# Reading a nanobody interface on a sulfur carrier protein

The surface this binder covers combines strands, a helix and neighbouring loops, with hydrophobic side chains lying close to charged ones. It belongs to the molybdopterin synthase sulfur carrier subunit of a Phycisphaerae bacterium, and the binder is a 121-residue nanobody. Nothing here is measured: structures and binding effects alike are computational predictions.

Target sequence: MAGDNITCTVLLFAKAAEVFGKRETQLTLPVQSTGNDLFGLLSEQVPEFAQLKCTCAIAVNKTLCSFETPIEDKAVVAILPPVSGG

Starting nanobody: QVQLVESGGGLVQAGGSLRLSCAASGFLSSRSWTHWYRQAPGKEREWVAAIKSSGDEGHYADSVKGRFTISRDNAKNTVYLQMNSLKPEDTAVYYCNVDEIYEDGTYDEYWGQGTQVTVSA

Computed backbone of the complex, before any changes:
């Protein structure tokens, strides 16, 4: 059924990469999926990942987004753990 | 602009050792992270080890724990990966990566071009 899913690239930084074991992964999600849905899929693969959500931000195509924003097909989604103040 | 150059790869027999270097040119903040990743033919790139620019504690994937050691030399702006007890399964192109993450949600990522490590039986 064409058009039922999107594919996105997830970039995992710092602690997120350490917990997940990869810097980058591809996910297939239903159309209209959000950052909340994306975190859910990652957490199904690596349960410890669920604990990062409350401290991480997401950026879609290098733009900071809410977890409720729908993800577009072929988006690059970055999972950004908190950083020290500069 | 930061440029990363990996070196130290080569051909080694199983059980042998290699030391990889990742030399950075340009400024890296104390908040940056340096990682080593590797990619074998036909496989996805996988994380190997990490060290924060302001810290000395290394972090390692389970598959390399006890065999690999990451370290840094601040005077040379260089991060090392000491690989001991090498196995044929360690054969891959090894990449150095540096990530800078900013408070506004933007980030810079820097990658070297990779260095080949081949471990023969």
């Amino acid at each position: 059924m064409a058009g039922d899913n999107i594919t996105c690239t997830v970039l995992l930084f710092a602690k997120a990469a350490e917990v997940f074991g990869k810097r980058e992964t591809q996910l297939t999600l239903p159309v209209q999926s959000t950052g909340n849905d994306l975190f859910g899929l990652l957490s199904e693969q690596v349960p410890e990942f669920a604990q990062l959500k409350c401290t991480c931000a997401i950026a879609v195509n290098k733009t900071l987004c809410s977890f409720e924003t729908p993800i577009e097909d072929k988006a690059v989604v970055a999972i950004l753990p908190p950083v020290s103040g500069g | 602009q930061v440029q990363l150059v990996e070196s130290g790869g080569g051909l080694v027999q199983a059980g042998g050792s290699l030391r990889l270097s990742c030399a950075a040119s340009g400024f890296l903040s104390s908040r940056s992270w340096t990682h080593w990743y590797r990619q074998a033919p036909g496989k996805e790139r996988e994380w190997v080890a990490a060290i924060k620019s302001s810290g000395d504690e290394g972090h390692y994937a389970d598959s390399v724990k006890g065999r690999f050691t990451i370290s840094r030399d601040n005077a040379k702006n260089t991060v090392y990966l000491q690989m001991n007890s090498l196995k044929p399964e360690d054969t891959a192109v090894y990449y150095c990566n540096v990530d800078e993450i900013y408070e506004d949600g933007t980030y810079d990522e820097y990658w070297g071009q990779g260095t080949q490590v081949t471990v023969s039986a």

Numbering runs sequentially along each chain and follows no antibody scheme. At the start, the binder's CDR3 loop lies against target Phe13, Lys62, Ala78, Leu80 and Val83, and reaches Arg23. Its CDR1 meets target Ala14, its CDR2 meets Glu18, and its framework covers the stretch from Glu18 to Arg23. Each variant is built on the running best and compared with it.

## 1. Position 107

With lysine in place of Tyr107, interaction with the target is predicted to be disfavoured. This CDR3 tyrosine rests against target Phe13, Lys62 and Ala78, whereas the variant has no reliable docking arrangement. Lysine probably suits the site poorly because it gives up a broad ring and brings positive charge near target Lys62. The starting design remains the running best.

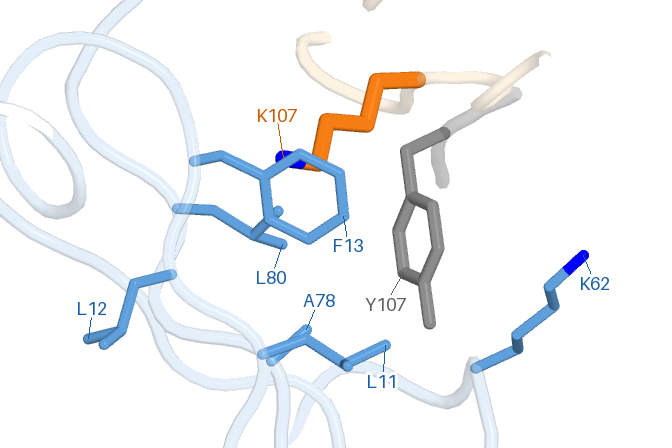
Lysine in place of Tyr107, overlaid on the earlier pose near target Phe13, Lys62 and Ala78, with the old side chain gray, the new one orange and target residues blue. These views use one predicted model apiece and draw its polar contacts as dashes; the text counts only contacts that most of the models share.

## 2. Positions 33 and 101

For binding to the target, threonine in place of Trp33 together with phenylalanine in place of Ile101 is predicted to be detrimental. Trp33, in CDR1, covers target Ala14, while Ile101, in CDR3, nestles against target Phe13, Leu80 and Val83. The variant cannot be placed with confidence. Shrinking one side chain and enlarging the other could each spoil the fit, and neither mutation is kept.

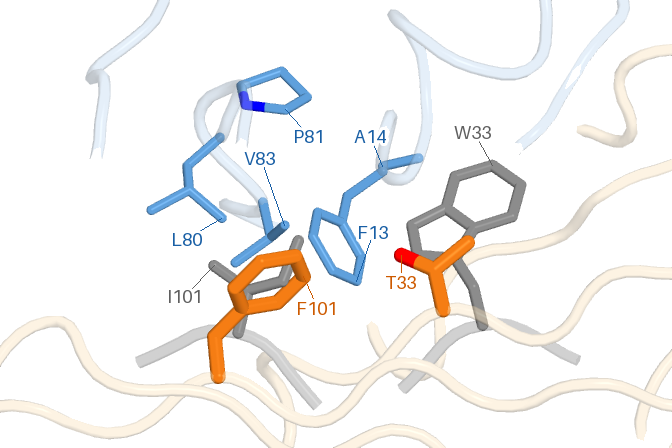
Threonine at 33 and phenylalanine at 101, with target Phe13, Ala14, Leu80 and Val83.

## 3. Positions 102 and 109

Arginine in place of Tyr102 and valine in place of Glu109, both in CDR3, are together expected to lower affinity. Tyr102 only grazes target Val83, but Glu109 forms a salt bridge with target Arg23. No dependable pose emerges. Losing that charge pair is a plausible cause, although the new arginine may contribute. Both are discarded.

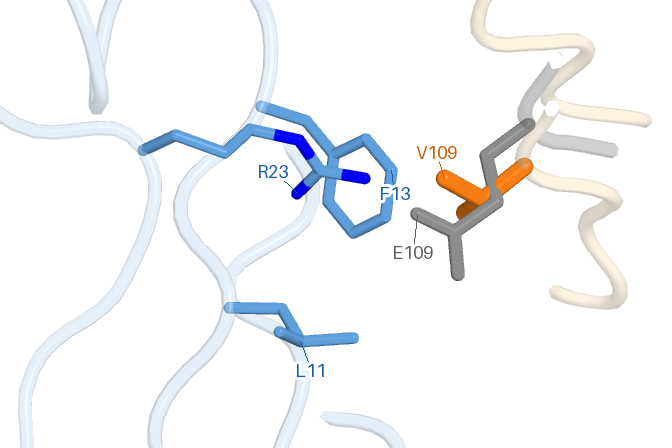
Valine in place of Glu109, with target Leu11, Phe13 and Arg23.

## 4. Position 99

With tryptophan in place of Asp99, predicted binding falls. This CDR3 aspartate lies against target Phe13 and forms another salt bridge to Arg23. The variant's placement is uncertain, but a bulky, neutral ring cannot pair charges with arginine and may crowd the site. Asp99 stays.

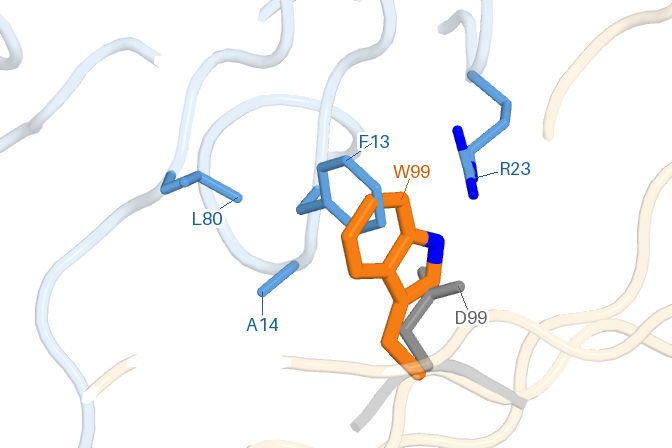
Tryptophan in place of Asp99, overlaid on the earlier pose near target Phe13, Ala14 and Arg23.

## 5. Position 99

With glutamine in place of Asp99, the complex is expected to form less readily. Again there is no trustworthy pose, even though glutamine is polar and much smaller than tryptophan. Both replacements remove the negative charge facing target Arg23, which suggests that the charge matters. The aspartate is retained.

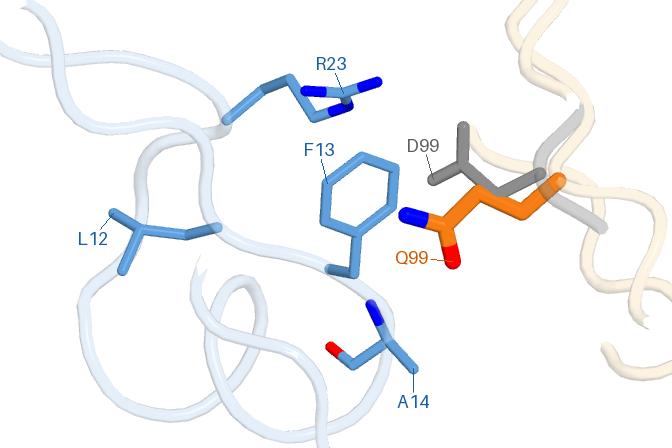
Glutamine in place of Asp99, overlaid on the earlier pose near target Phe13, Ala14 and Arg23.

## 6. Position 106

Put simply, aspartate in place of Thr106 is predicted to make the binder stick more tightly. The CDR3 threonine has no consistent partner, whereas the aspartate forms a salt bridge with target Lys62. Next door, binder Tyr107 gains a backbone hydrogen bond to the same lysine. An idle position appears to have become an anchor, and this variant becomes the running best.

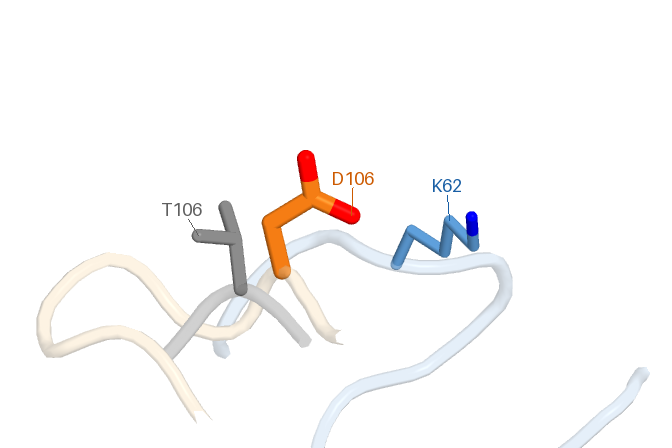
Aspartate in place of Thr106, with target Lys62.

## 7. Positions 33 and 101

With isoleucine in place of Trp33 and phenylalanine in place of Ile101, the modelled interaction is strongly disfavoured. No convincing pose replaces the original packing on target Ala14 and on Phe13, Leu80 and Val83. A more hydrophobic residue than threonine at 33 does not rescue the pairing, though either mutation could be responsible. Both are dropped.

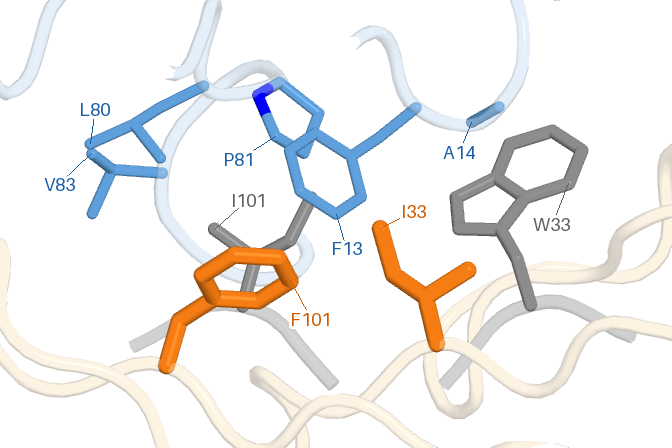
Isoleucine at 33 and phenylalanine at 101, with target Phe13, Ala14, Leu80 and Val83.

## 8. Position 102

For predicted binding, phenylalanine in place of Tyr102 is detrimental. The tyrosine has no stable target contact in the running best. Phenylalanine, which lacks its hydroxyl, brushes target Val83, and binder Glu103 now leans on that valine too. These added contacts do not explain the decline. The mutation is set aside.

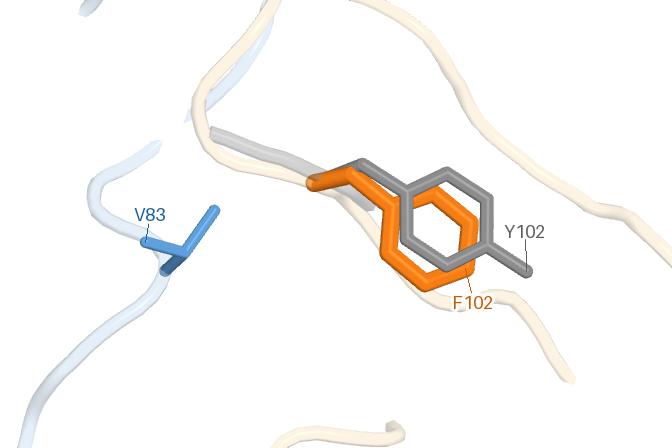
Phenylalanine in place of Tyr102, with target Val83.

## 9. Positions 101 and 104

Valine in place of Ile101 and proline in place of Asp104 are together expected to lower affinity sharply. Ile101 sits against target Phe13, Leu80 and Val83, while Asp104, also in CDR3, just reaches target Leu64. The variant docks without confidence. Valine may underfill the hydrophobic patch, and proline may distort the loop. Neither is carried forward.

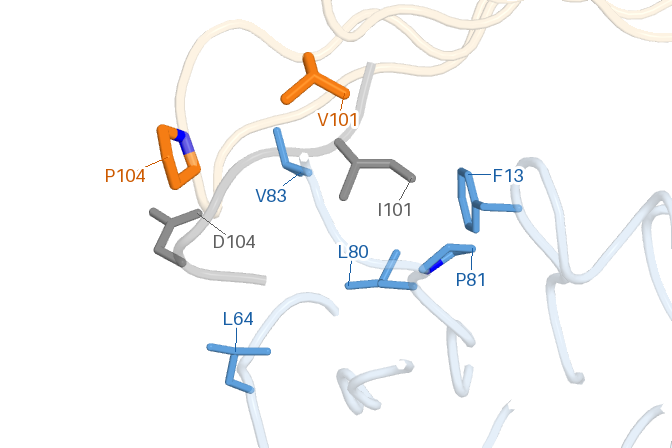
Valine at 101 and proline at 104, overlaid on the earlier pose near target Phe13, Leu64, Leu80 and Val83.

## 10. Positions 99 and 104

With proline in place of Asp99 and glutamate in place of Asp104, computed binding falls steeply. The pose is unresolved. Proline removes the charge that pairs with target Arg23, consistent with the other replacements at 99, and also restricts the backbone. The effect of a longer acid near target Leu64 cannot be separated out. The running best is unchanged.

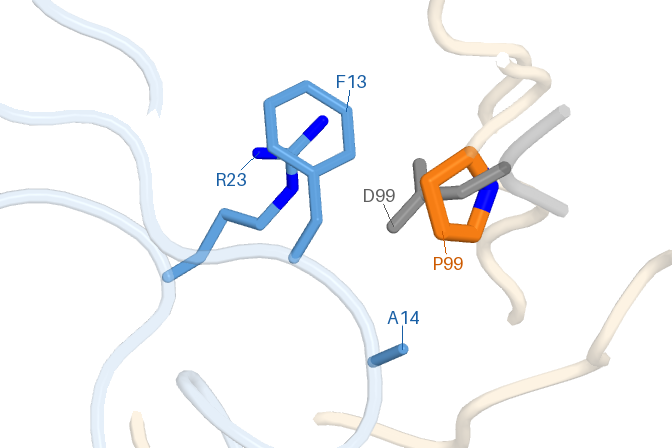
Proline in place of Asp99, overlaid on the earlier pose near target Phe13, Ala14 and Arg23.

## 11. Positions 35 and 106

With aspartate in place of His35 and glutamate in place of Asp106, the complex is predicted to form far less readily. His35, in CDR1, rests on target Ala14, and Asp106 pairs with target Lys62. No reliable arrangement is found. An acid at 35 might be repelled by nearby target Glu18, while glutamate at 106 keeps the charge but changes its reach. Both are rejected.

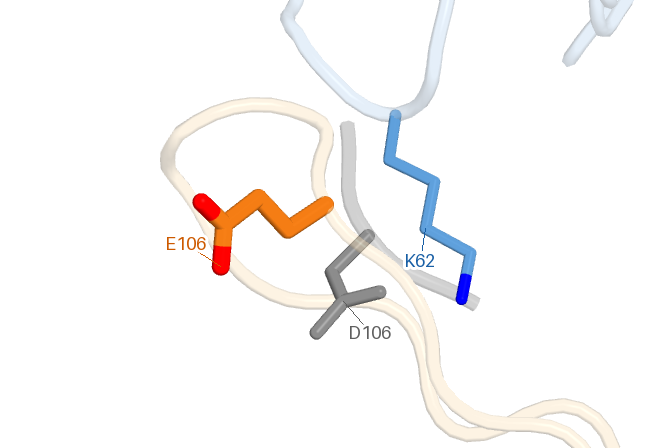
Glutamate in place of Asp106, with target Lys62.

## 12. Positions 101 and 106

Methionine in place of Ile101, combined with glutamate in place of Asp106, is predicted to make the binder stick much less tightly. Both swaps look conservative, yet the variant has no well-defined pose. The packing on target Phe13, Leu80 and Val83 may need a branched shape, or the bridge to Lys62 a short acid. Neither is tested alone, and neither is kept.

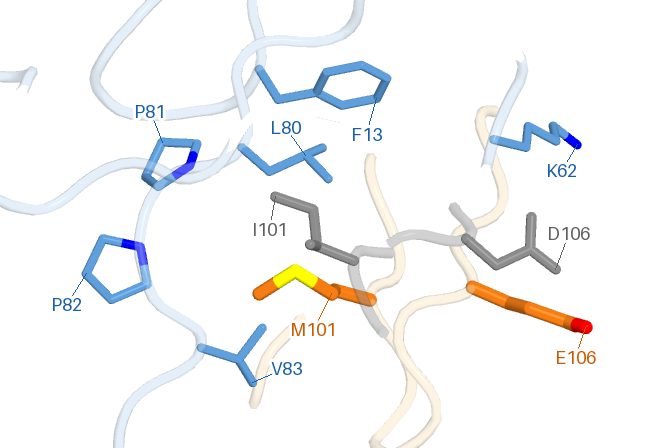
Methionine at 101 and glutamate at 106, overlaid on the earlier pose near target Phe13, Lys62, Leu80 and Val83.

## 13. Positions 33 and 104

With tyrosine in place of Trp33 and serine in place of Asp104, interaction is predicted to be favoured. Tyr33 keeps the contact with target Ala14, extends to Glu18 and Val83, and hydrogen bonds to Glu18. Ser104 turns a glancing contact with target Leu64 into a hydrogen bond between backbones.

The rest of the interface shifts too. Binder His35 now lies against target Glu18 and hydrogen bonds to it and to the Ala14 backbone. In the framework, Glu44 loses its salt bridge with target Lys22, and Trp47 loses its packing and backbone hydrogen bond with target Gly21. The gains seem to outweigh these losses, though neither mutation can be credited alone. Both enter the running best.

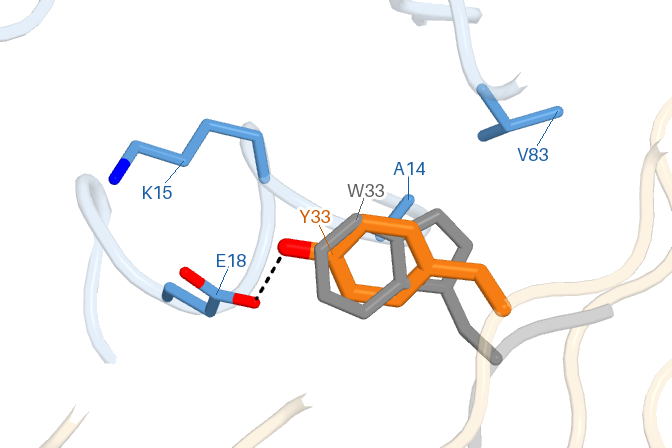
Tyrosine in place of Trp33, with target Ala14, Glu18 and Val83.

## 14. Positions 33 and 102

For binding, isoleucine in place of Tyr33 with phenylalanine in place of Tyr102 is predicted to be highly detrimental. The variant cannot be confidently positioned. Tyr102 has no regular partner, whereas Tyr33 engages target Ala14, Glu18 and Val83, making position 33 the likelier cause. Both mutations are left behind.

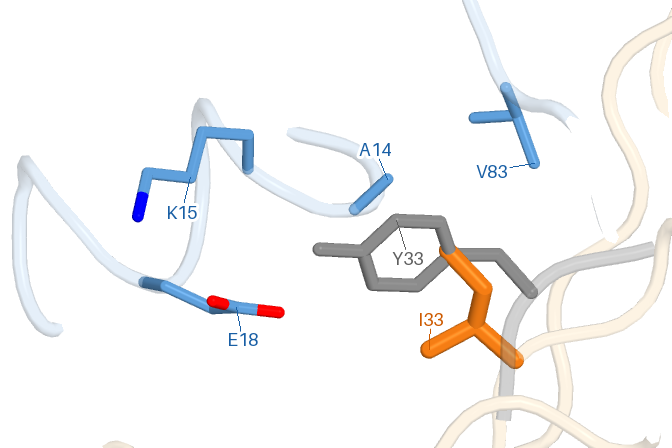
Isoleucine in place of Tyr33, with target Ala14, Glu18 and Val83.

## 15. Position 33

Isoleucine in place of Tyr33, on its own, is expected to lower affinity greatly. The pose is again uncertain, so this mutation suffices for a loss like the preceding one. Isoleucine lacks both the ring that spans target Ala14 and Val83 and the hydroxyl that can bond to Glu18. Every small, branched residue tried here accompanies a decline, suggesting a need for an aromatic side chain. Tyr33 stays.

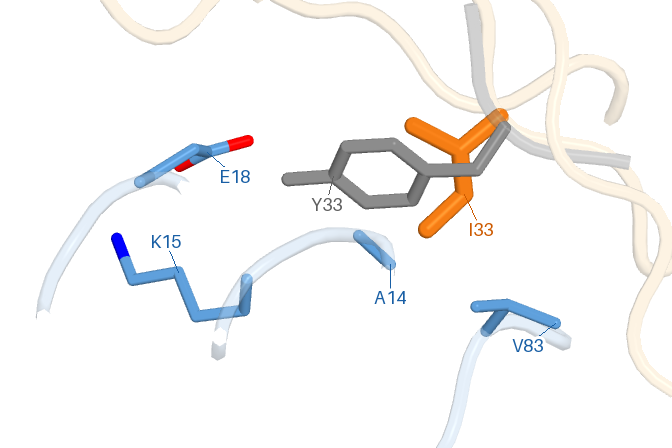
Isoleucine in place of Tyr33, overlaid on the earlier pose near target Ala14, Glu18 and Val83.

## 16. Position 107

With tryptophan in place of Tyr107, predicted binding drops sharply. The larger ring keeps the tyrosine's contacts with target Leu11, Phe13, Lys62 and Ala78, and adds Leu80. Elsewhere, however, binder Tyr33 stops packing against target Glu18 and Val83, and binder His35 loses its hydrogen bond to Glu18. Extra bulk may tilt the binder, so that a local gain costs contacts across the interface. Tyr107 is retained.

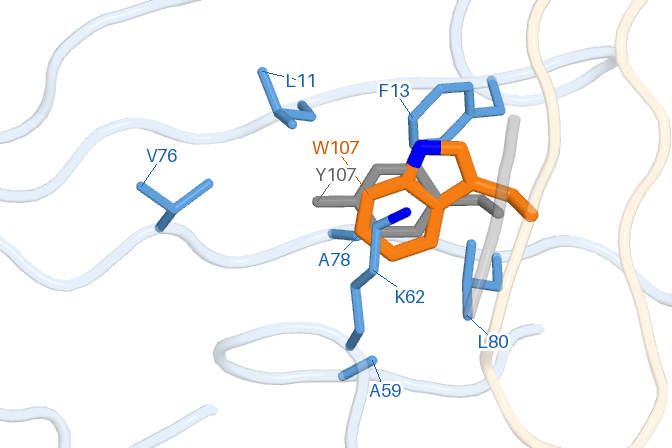
Tryptophan in place of Tyr107, with target Leu11, Phe13, Lys62, Ala78 and Leu80.

## 17. Positions 52 and 59

With leucine in place of Lys52 and serine in place of His59, both in CDR2, the complex is expected to form much less readily. Leucine touches target Val83 as lysine does. His59 skims target Lys15 and Glu18, and serine skims only Glu18. Binder Ser104 also loses its backbone hydrogen bond to target Leu64, which may contribute, but these modest changes do not fully explain so large a decline. Neither mutation is adopted.

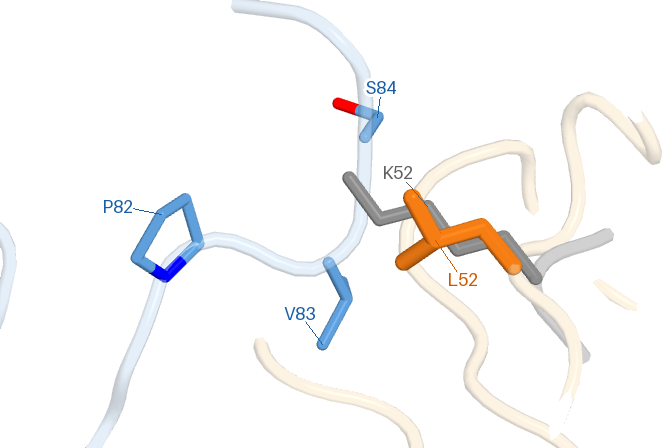
Leucine in place of Lys52, with target Pro82, Val83 and Ser84.

## 18. Positions 35 and 102

Serine in place of His35, with phenylalanine in place of Tyr102, is predicted to make the binder stick more tightly. Serine gives up the histidine's packing and hydrogen bonds with target Ala14 and Glu18, keeping only a faint contact with Glu18. Position 102 has no lasting contact before or after. Binder Ile101 gains packing on target Pro81 and Glu109 on target Phe13, while Lys52 leaves target Val83.

A smaller residue at 35 may let CDR3 settle more closely. Phe102 alone is unfavourable in an earlier background, which hints at serine as the cause, but serine is not tested separately. The pair joins the running best.

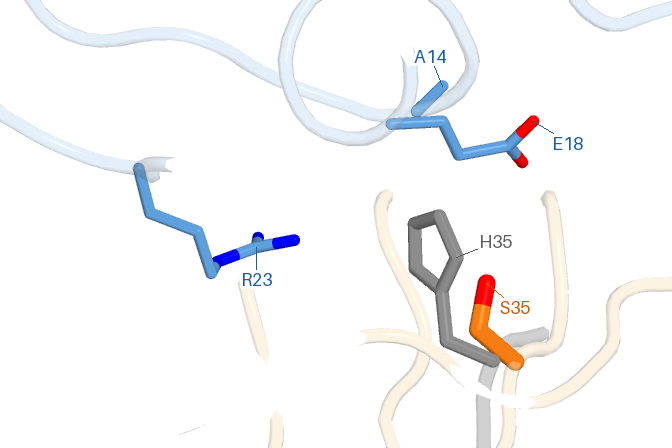
Serine in place of His35, with target Ala14, Glu18 and Arg23.

## 19. Position 108

With histidine in place of Asp108, the predicted interaction is essentially unaffected. Either side chain at this CDR3 position only grazes target Lys62. Unlike Asp106, this aspartate forms no salt bridge, which may be why its charge is dispensable. The running best keeps Asp108.

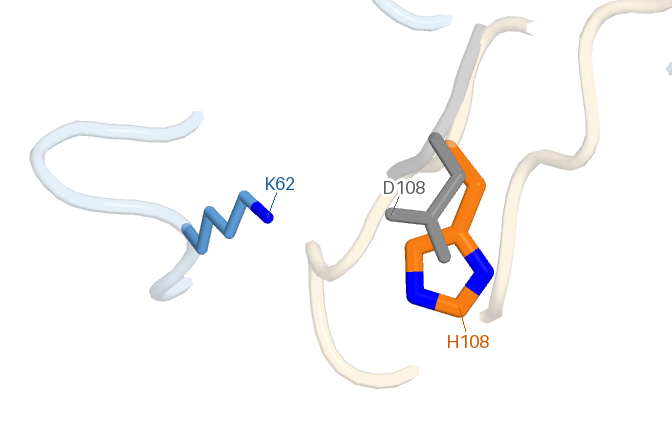
Histidine in place of Asp108, with target Lys62.

## What this target wants from a binder

The best design overall is variant 18, which carries Tyr33, Ser35, Phe102, Ser104 and Asp106. It is predicted to bind far better than the starting nanobody, with a confidently modelled interface.

Final nanobody: QVQLVESGGGLVQAGGSLRLSCAASGFLSSRSYTSWYRQAPGKEREWVAAIKSSGDEGHYADSVKGRFTISRDNAKNTVYLQMNSLKPEDTAVYYCNVDEIFESGDYDEYWGQGTQVTVSA

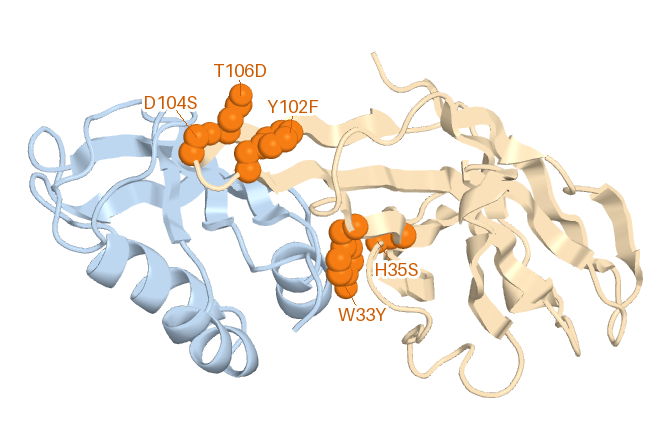
The whole final complex, with the target pale blue, the binder pale orange and the side chains that differ from the start as orange spheres.

The predictions favour short acids facing the target's basic residues. Binder Asp106 pairs with target Lys62, and Asp99 and Glu109 pair with target Arg23. That arginine is further enclosed by binder Tyr37, Asn97 and Trp111.

On the hydrophobic surface, they favour a close match in size. Binder Tyr107 covers target Leu11, Phe13, Ala78 and Leu80 as well as Lys62, and both lysine and tryptophan fare worse there. Binder Ile101 fits against target Leu80, Pro81 and Val83. Every variant replacing it declines, although each carries a second mutation.

At the target's helix, they favour an aromatic hydrogen-bond donor: binder Tyr33 bonds to target Glu18, supported by His59 and the packing of Trp47. Small, neutral serines suit binder positions 35 and 104, at least in the combinations tried, with Ser104 bonding through its backbone to target Leu64.

The changes to avoid, on these predictions, are removing the charge at 99, putting a small branched residue at 33 and enlarging the ring at 107. Prolines in CDR3, an acid at 35, a longer acid at 106 and the paired changes at 52 and 59 also call for caution, though their individual effects remain unresolved.